Reshaping a minibinder against an alkylhydroperoxidase

The binder covers a mostly helical surface of an alkylhydroperoxidase from Pseudomonadota. The site runs from a loop near the target's N terminus, along a helix, to a patch where methionines and a tryptophan lie close to acidic side chains. Every structure and outcome here is a prediction, untested by experiment.

Target sequence: MTSEKPVIHEKNDPKLMGYLGQVHVMMAERGLEHSLSALIELRASQINQCAYCVDMHISDARKAGVSQDKLDKVIVWRHVDIFSAPERAALAWTEALTALDRQTDYAKLRSELRKHFSDREITLITTDIGMINLWNRIQISKH

Starting binder, 66 residues: SEELKKEVEELRKRLEALAKKNGYGARFHIRFFDIAVKEHKAYPEEFSDEELIEALRTIVETFAEA

The binder meets this surface with its second and third helices and the loop between them. Each variant makes one swap in the template, the best design so far, and is compared with it.

F28L changes a second-helix phenylalanine that rests against the target's H24, I132 and W135. The modelled interface deteriorates. Leucine keeps H24 and W135 and picks up G21 and M56, but loses I132, while binder E65 loses its hydrogen bond to target Y19. The larger ring probably fills this space better.

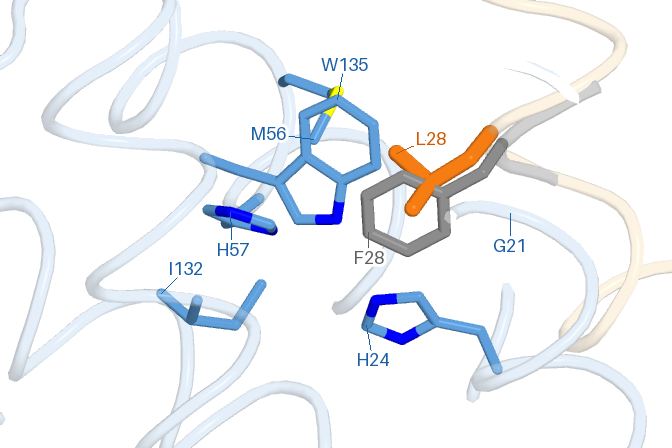
F28L, with the old side chain in gray, the new one in orange, and target residues including H24, I132 and W135 in blue. Here and below, any dashes link polar atoms that lie close in one sampled model; the text follows the consensus of the predictions, so the two can differ.

T62W replaces a third-helix threonine lying against target G18 and Y19. This variant is expected to be a weaker binder. Tryptophan also reaches K15 and Q22, but the hydrogen bond from binder E65 to Y19 disappears. Its bulk may disturb the close fit between the helices.

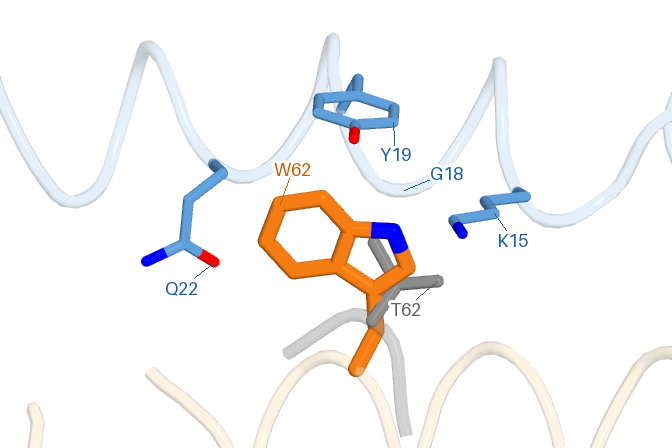
T62W beside target K15, G18, Y19 and Q22.

F28T returns to the phenylalanine touching target H24, I132 and W135. The result is a poorer modelled interface. Threonine contacts G21, H24 and W135 but, like leucine, misses I132, which again suggests that a large hydrophobic group suits this spot.

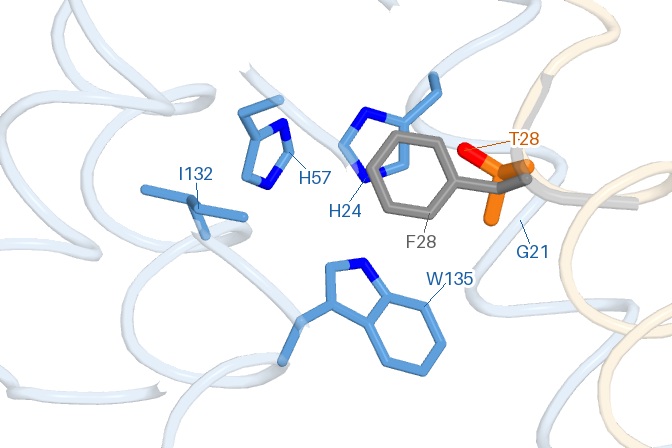
F28T with target G21, H24, I132 and W135.

F63L alters a third-helix residue that only grazes target Q22 and V25. The modelled interface improves, and this variant becomes the template. Leucine just brushes V25, but binder A66 now settles against that valine, although binder E39 loses its salt bridge to target K142. The smaller side chain may let the binder's end sit closer.

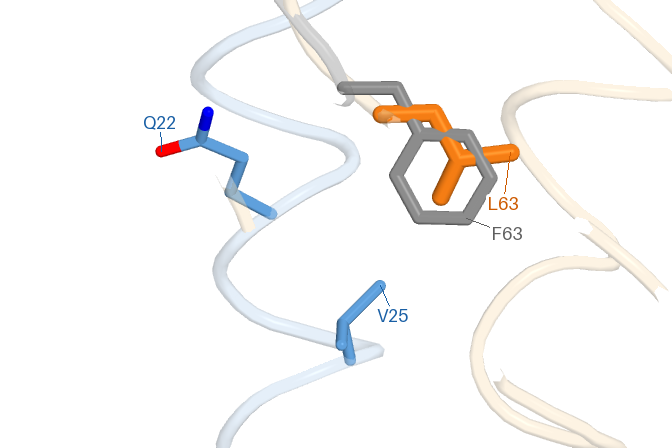
F63L near target Q22 and V25.

G25H adds a side chain to the second helix where glycine makes only glancing contact with target G21, H24, V25 and A28. A weaker binder is expected. Histidine presses against V25 and A28, perhaps crowding a place where the two backbones come close.

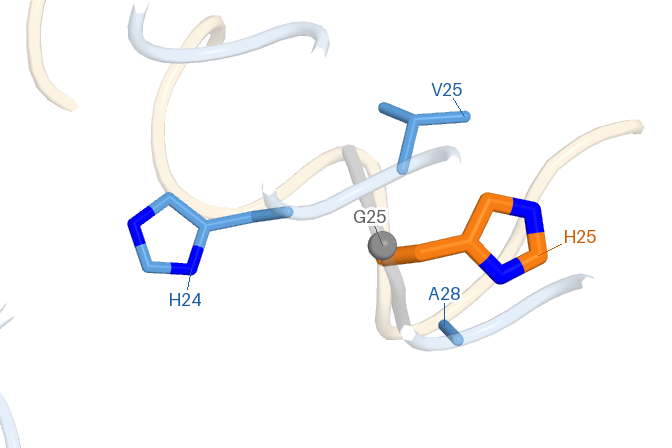
G25H facing target H24, V25 and A28.

E46Y changes a loop glutamate that lies against target K5, forms a salt bridge with it, and makes a backbone hydrogen bond to K11. This variant is expected to be a stronger binder, so the swap joins F63L in the template. Tyrosine lies along K5 and P6. Covering the proline and the lysine's hydrocarbon stem may be worth more than an exposed charge pair.

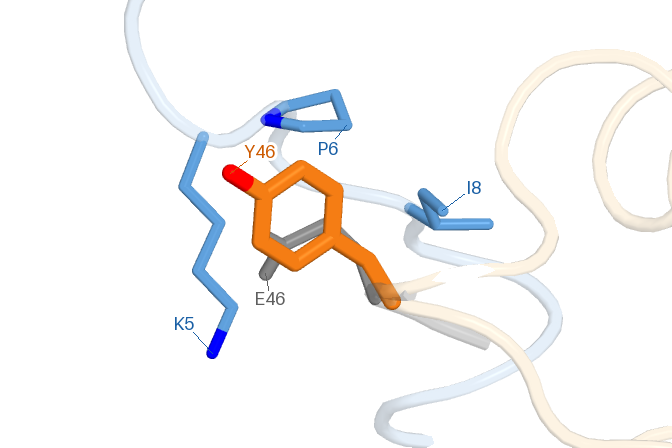
E46Y alongside target K5, P6 and I8.

Y24M replaces a second-helix tyrosine that touches target A28 and H34 and hydrogen-bonds to the backbone of L32. The swap makes the modelled interface deteriorate. Methionine reaches H34, D60 and K63 but has no hydroxyl for that bond, and binder R27 loses its hydrogen bond to target S37. These polar losses probably outweigh the new packing.

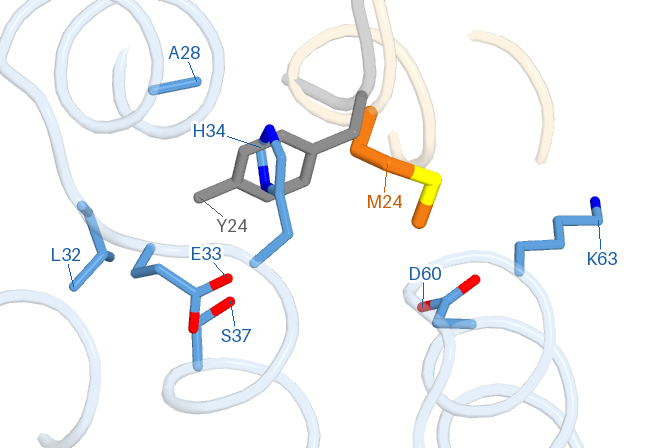
Y24M among target A28, L32, H34, D60 and K63.

R31Y exchanges a second-helix arginine that leans on target M56 and forms a salt bridge with D60. The modelled interface holds about level, and the template keeps arginine. Tyrosine retains M56 without the salt bridge. New contacts elsewhere, including a backbone hydrogen bond between binder G25 and target V25, may compensate.

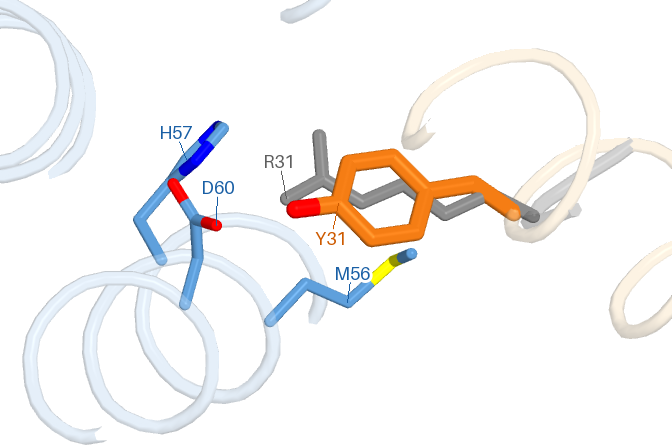
R31Y with target M56, H57 and D60.

G25E puts an acid in place of the glycine that skims target G21, H24, V25 and A28. The modelled interface deteriorates sharply. Glutamate rests only on A28, and a charged group is probably hard to accommodate in this tight, largely nonpolar gap.

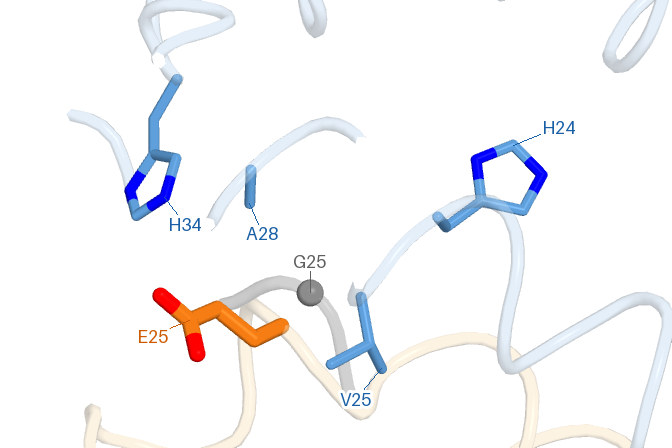
G25E near target H24, V25, A28 and H34.

G25T tries a smaller, uncharged side chain at the same lightly touching glycine. This variant is expected to be a far weaker binder. Threonine meets target V25 and A28, while binder T62 loses contact with target K15. Branching so near the backbone may push the helices apart.

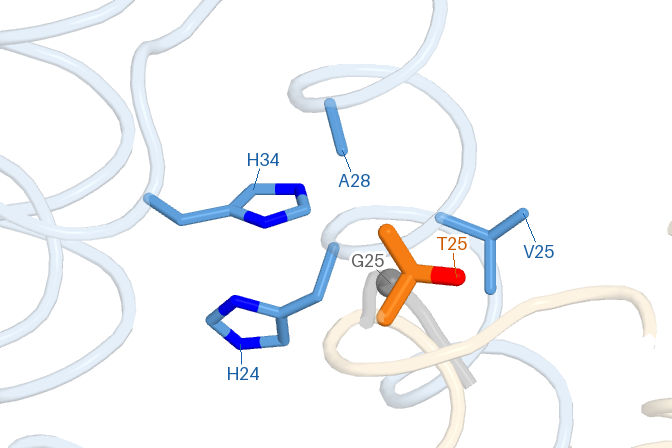
G25T opposite target H24, V25, A28 and H34.

R31H revisits the arginine that contacts target M56 and pairs with D60. Predicted binding is about the same, so the template stands. Histidine keeps M56 and makes a hydrogen bond to D60, apparently a fair substitute for the salt bridge.

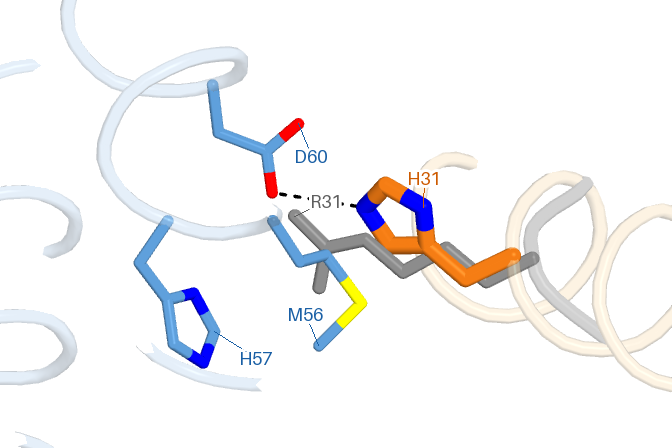
R31H beside target M56, H57 and D60.

R27Y replaces another second-helix arginine, which hydrogen-bonds to target S37 and forms salt bridges with E41 and D60. Modelled interface quality hardly moves, and the swap is not kept. Tyrosine hydrogen-bonds to E41 and lies against M56 and D60, while binder F28 also reaches M56. Added packing may offset the lost charge pairs.

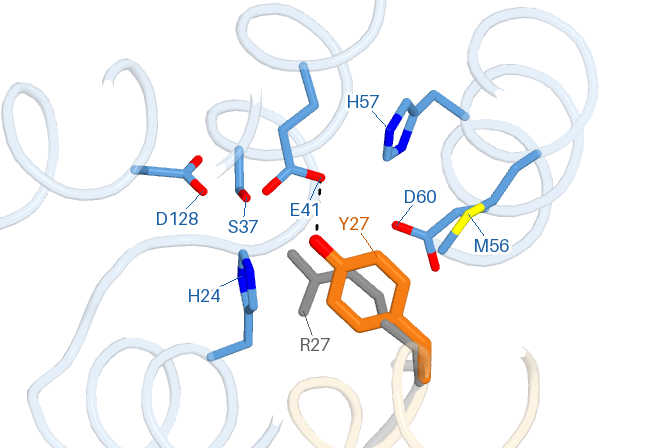
R27Y among target S37, E41, M56 and D60.

F32L trims a second-helix phenylalanine seated against target M17 and W135. The modelled interface improves, and the template takes on the leucine. It touches the same residues, so the contacts do not explain the gain, though its shape may fit more comfortably.

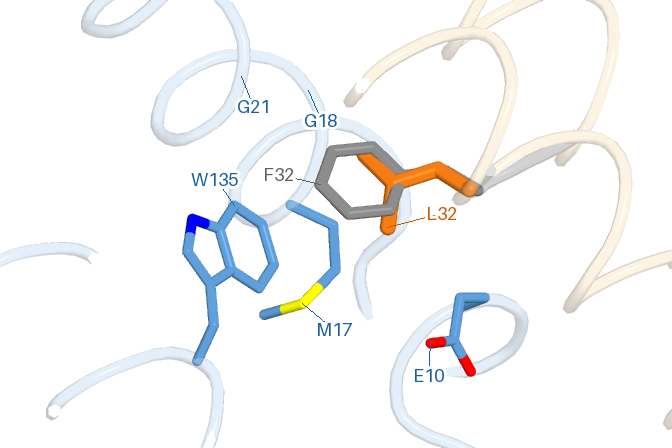
F32L with target E10, M17, G18, G21 and W135.

A36Y enlarges a second-helix alanine that scarcely reaches target E10. The expectation is a weaker binder. Tyrosine contacts E10, K11 and P14 and hydrogen-bonds to the E10 backbone. However, binder Y46 loses target P6 and binder F47 loses target I8, suggesting that the ring gains its contacts by displacing the binder's loop.

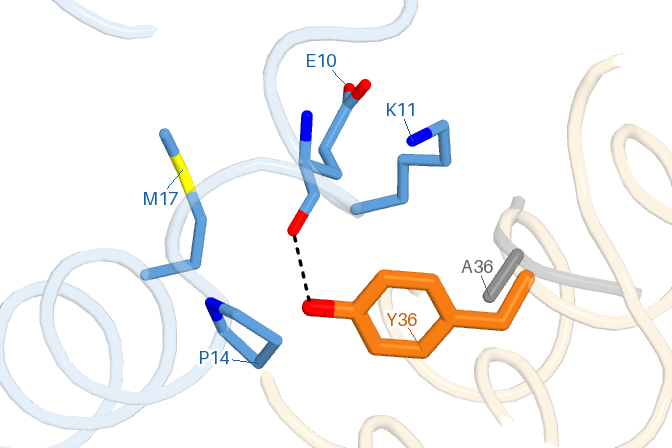
A36Y facing target E10, K11, P14 and M17.

F47E changes a loop phenylalanine that nestles against target I8 and K11. Here the modelled interface deteriorates severely. Glutamate keeps only K11, and the neighboring binder Y46 shifts onto I8, giving up P6 and a backbone hydrogen bond to K11 that it makes in the template. The phenylalanine probably anchors the loop.

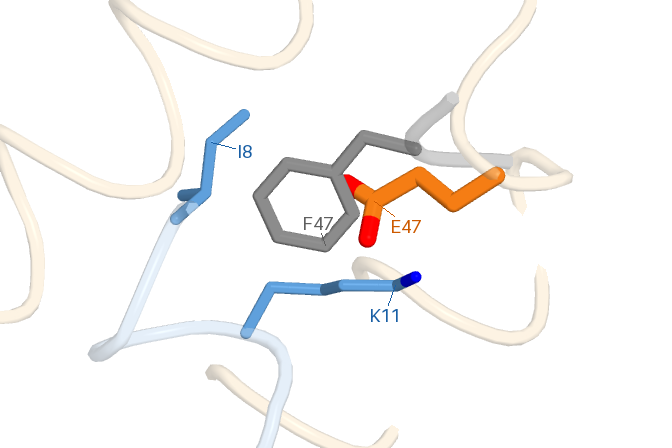
F47E next to target I8 and K11.

R31H, now in the template carrying F32L, again replaces the arginine that touches target M56 and bridges to D60. Expected binding is essentially unchanged, and arginine stays. Histidine contacts M56 and hydrogen-bonds to D60, seemingly an even trade, while binder F28 adds contacts with target E41 and H57 to no clear benefit.

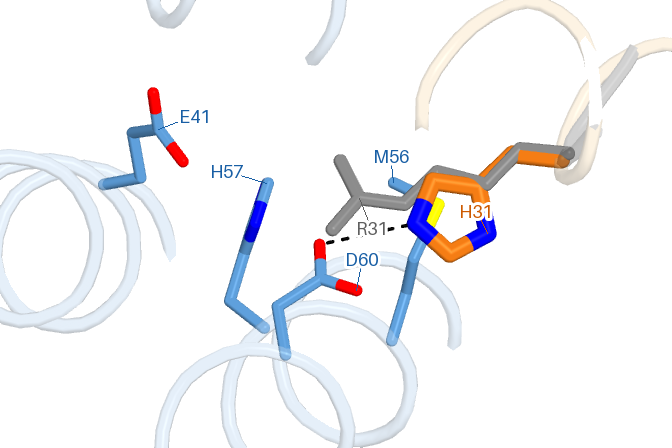
R31H with target E41, M56, H57 and D60.

The best design of the series carries F32L/E46Y/F63L. Its interface is predicted with confidence, and it is expected to be a far stronger binder than the start.

Final sequence: SEELKKEVEELRKRLEALAKKNGYGARFHIRLFDIAVKEHKAYPEYFSDEELIEALRTIVETLAEA

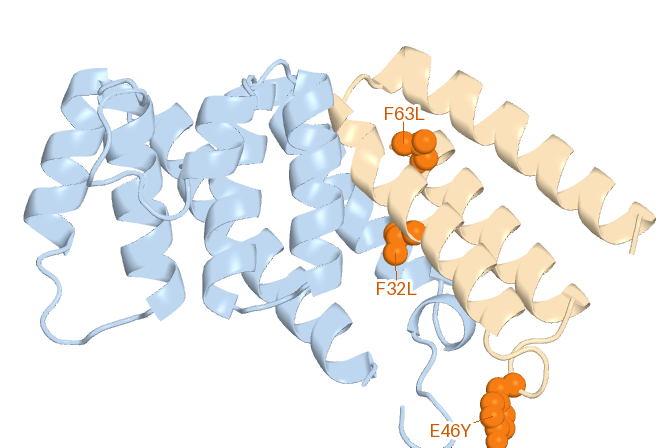
The final complex, with the target in pale blue, the binder in pale orange and the side chains changed by F32L/E46Y/F63L as orange spheres.

Against this target, the predictions favor a hydrophobic center on the binder's second helix: phenylalanine at 28 against target H24, I132 and W135, and leucine at 32 against M17 and W135. Nearby, they favor tyrosine at binder position 24, which can bond to the target's backbone, and glycine at 25, where every side chain tried does worse. Binder positions 27 and 31 face the target's acidic patch and are more tolerant. Arginine serves at both, but tyrosine at either, or histidine at 31, does about as well.

In the binder's loop, the models prefer aromatic rings at 46 and 47 to cover target K5, P6, I8 and K11, and in the third helix they prefer leucine to phenylalanine at 63. They argue against glutamate at binder positions 25 and 47, and against large rings at 36 and 62, which gain local contacts while others are lost elsewhere in the interface.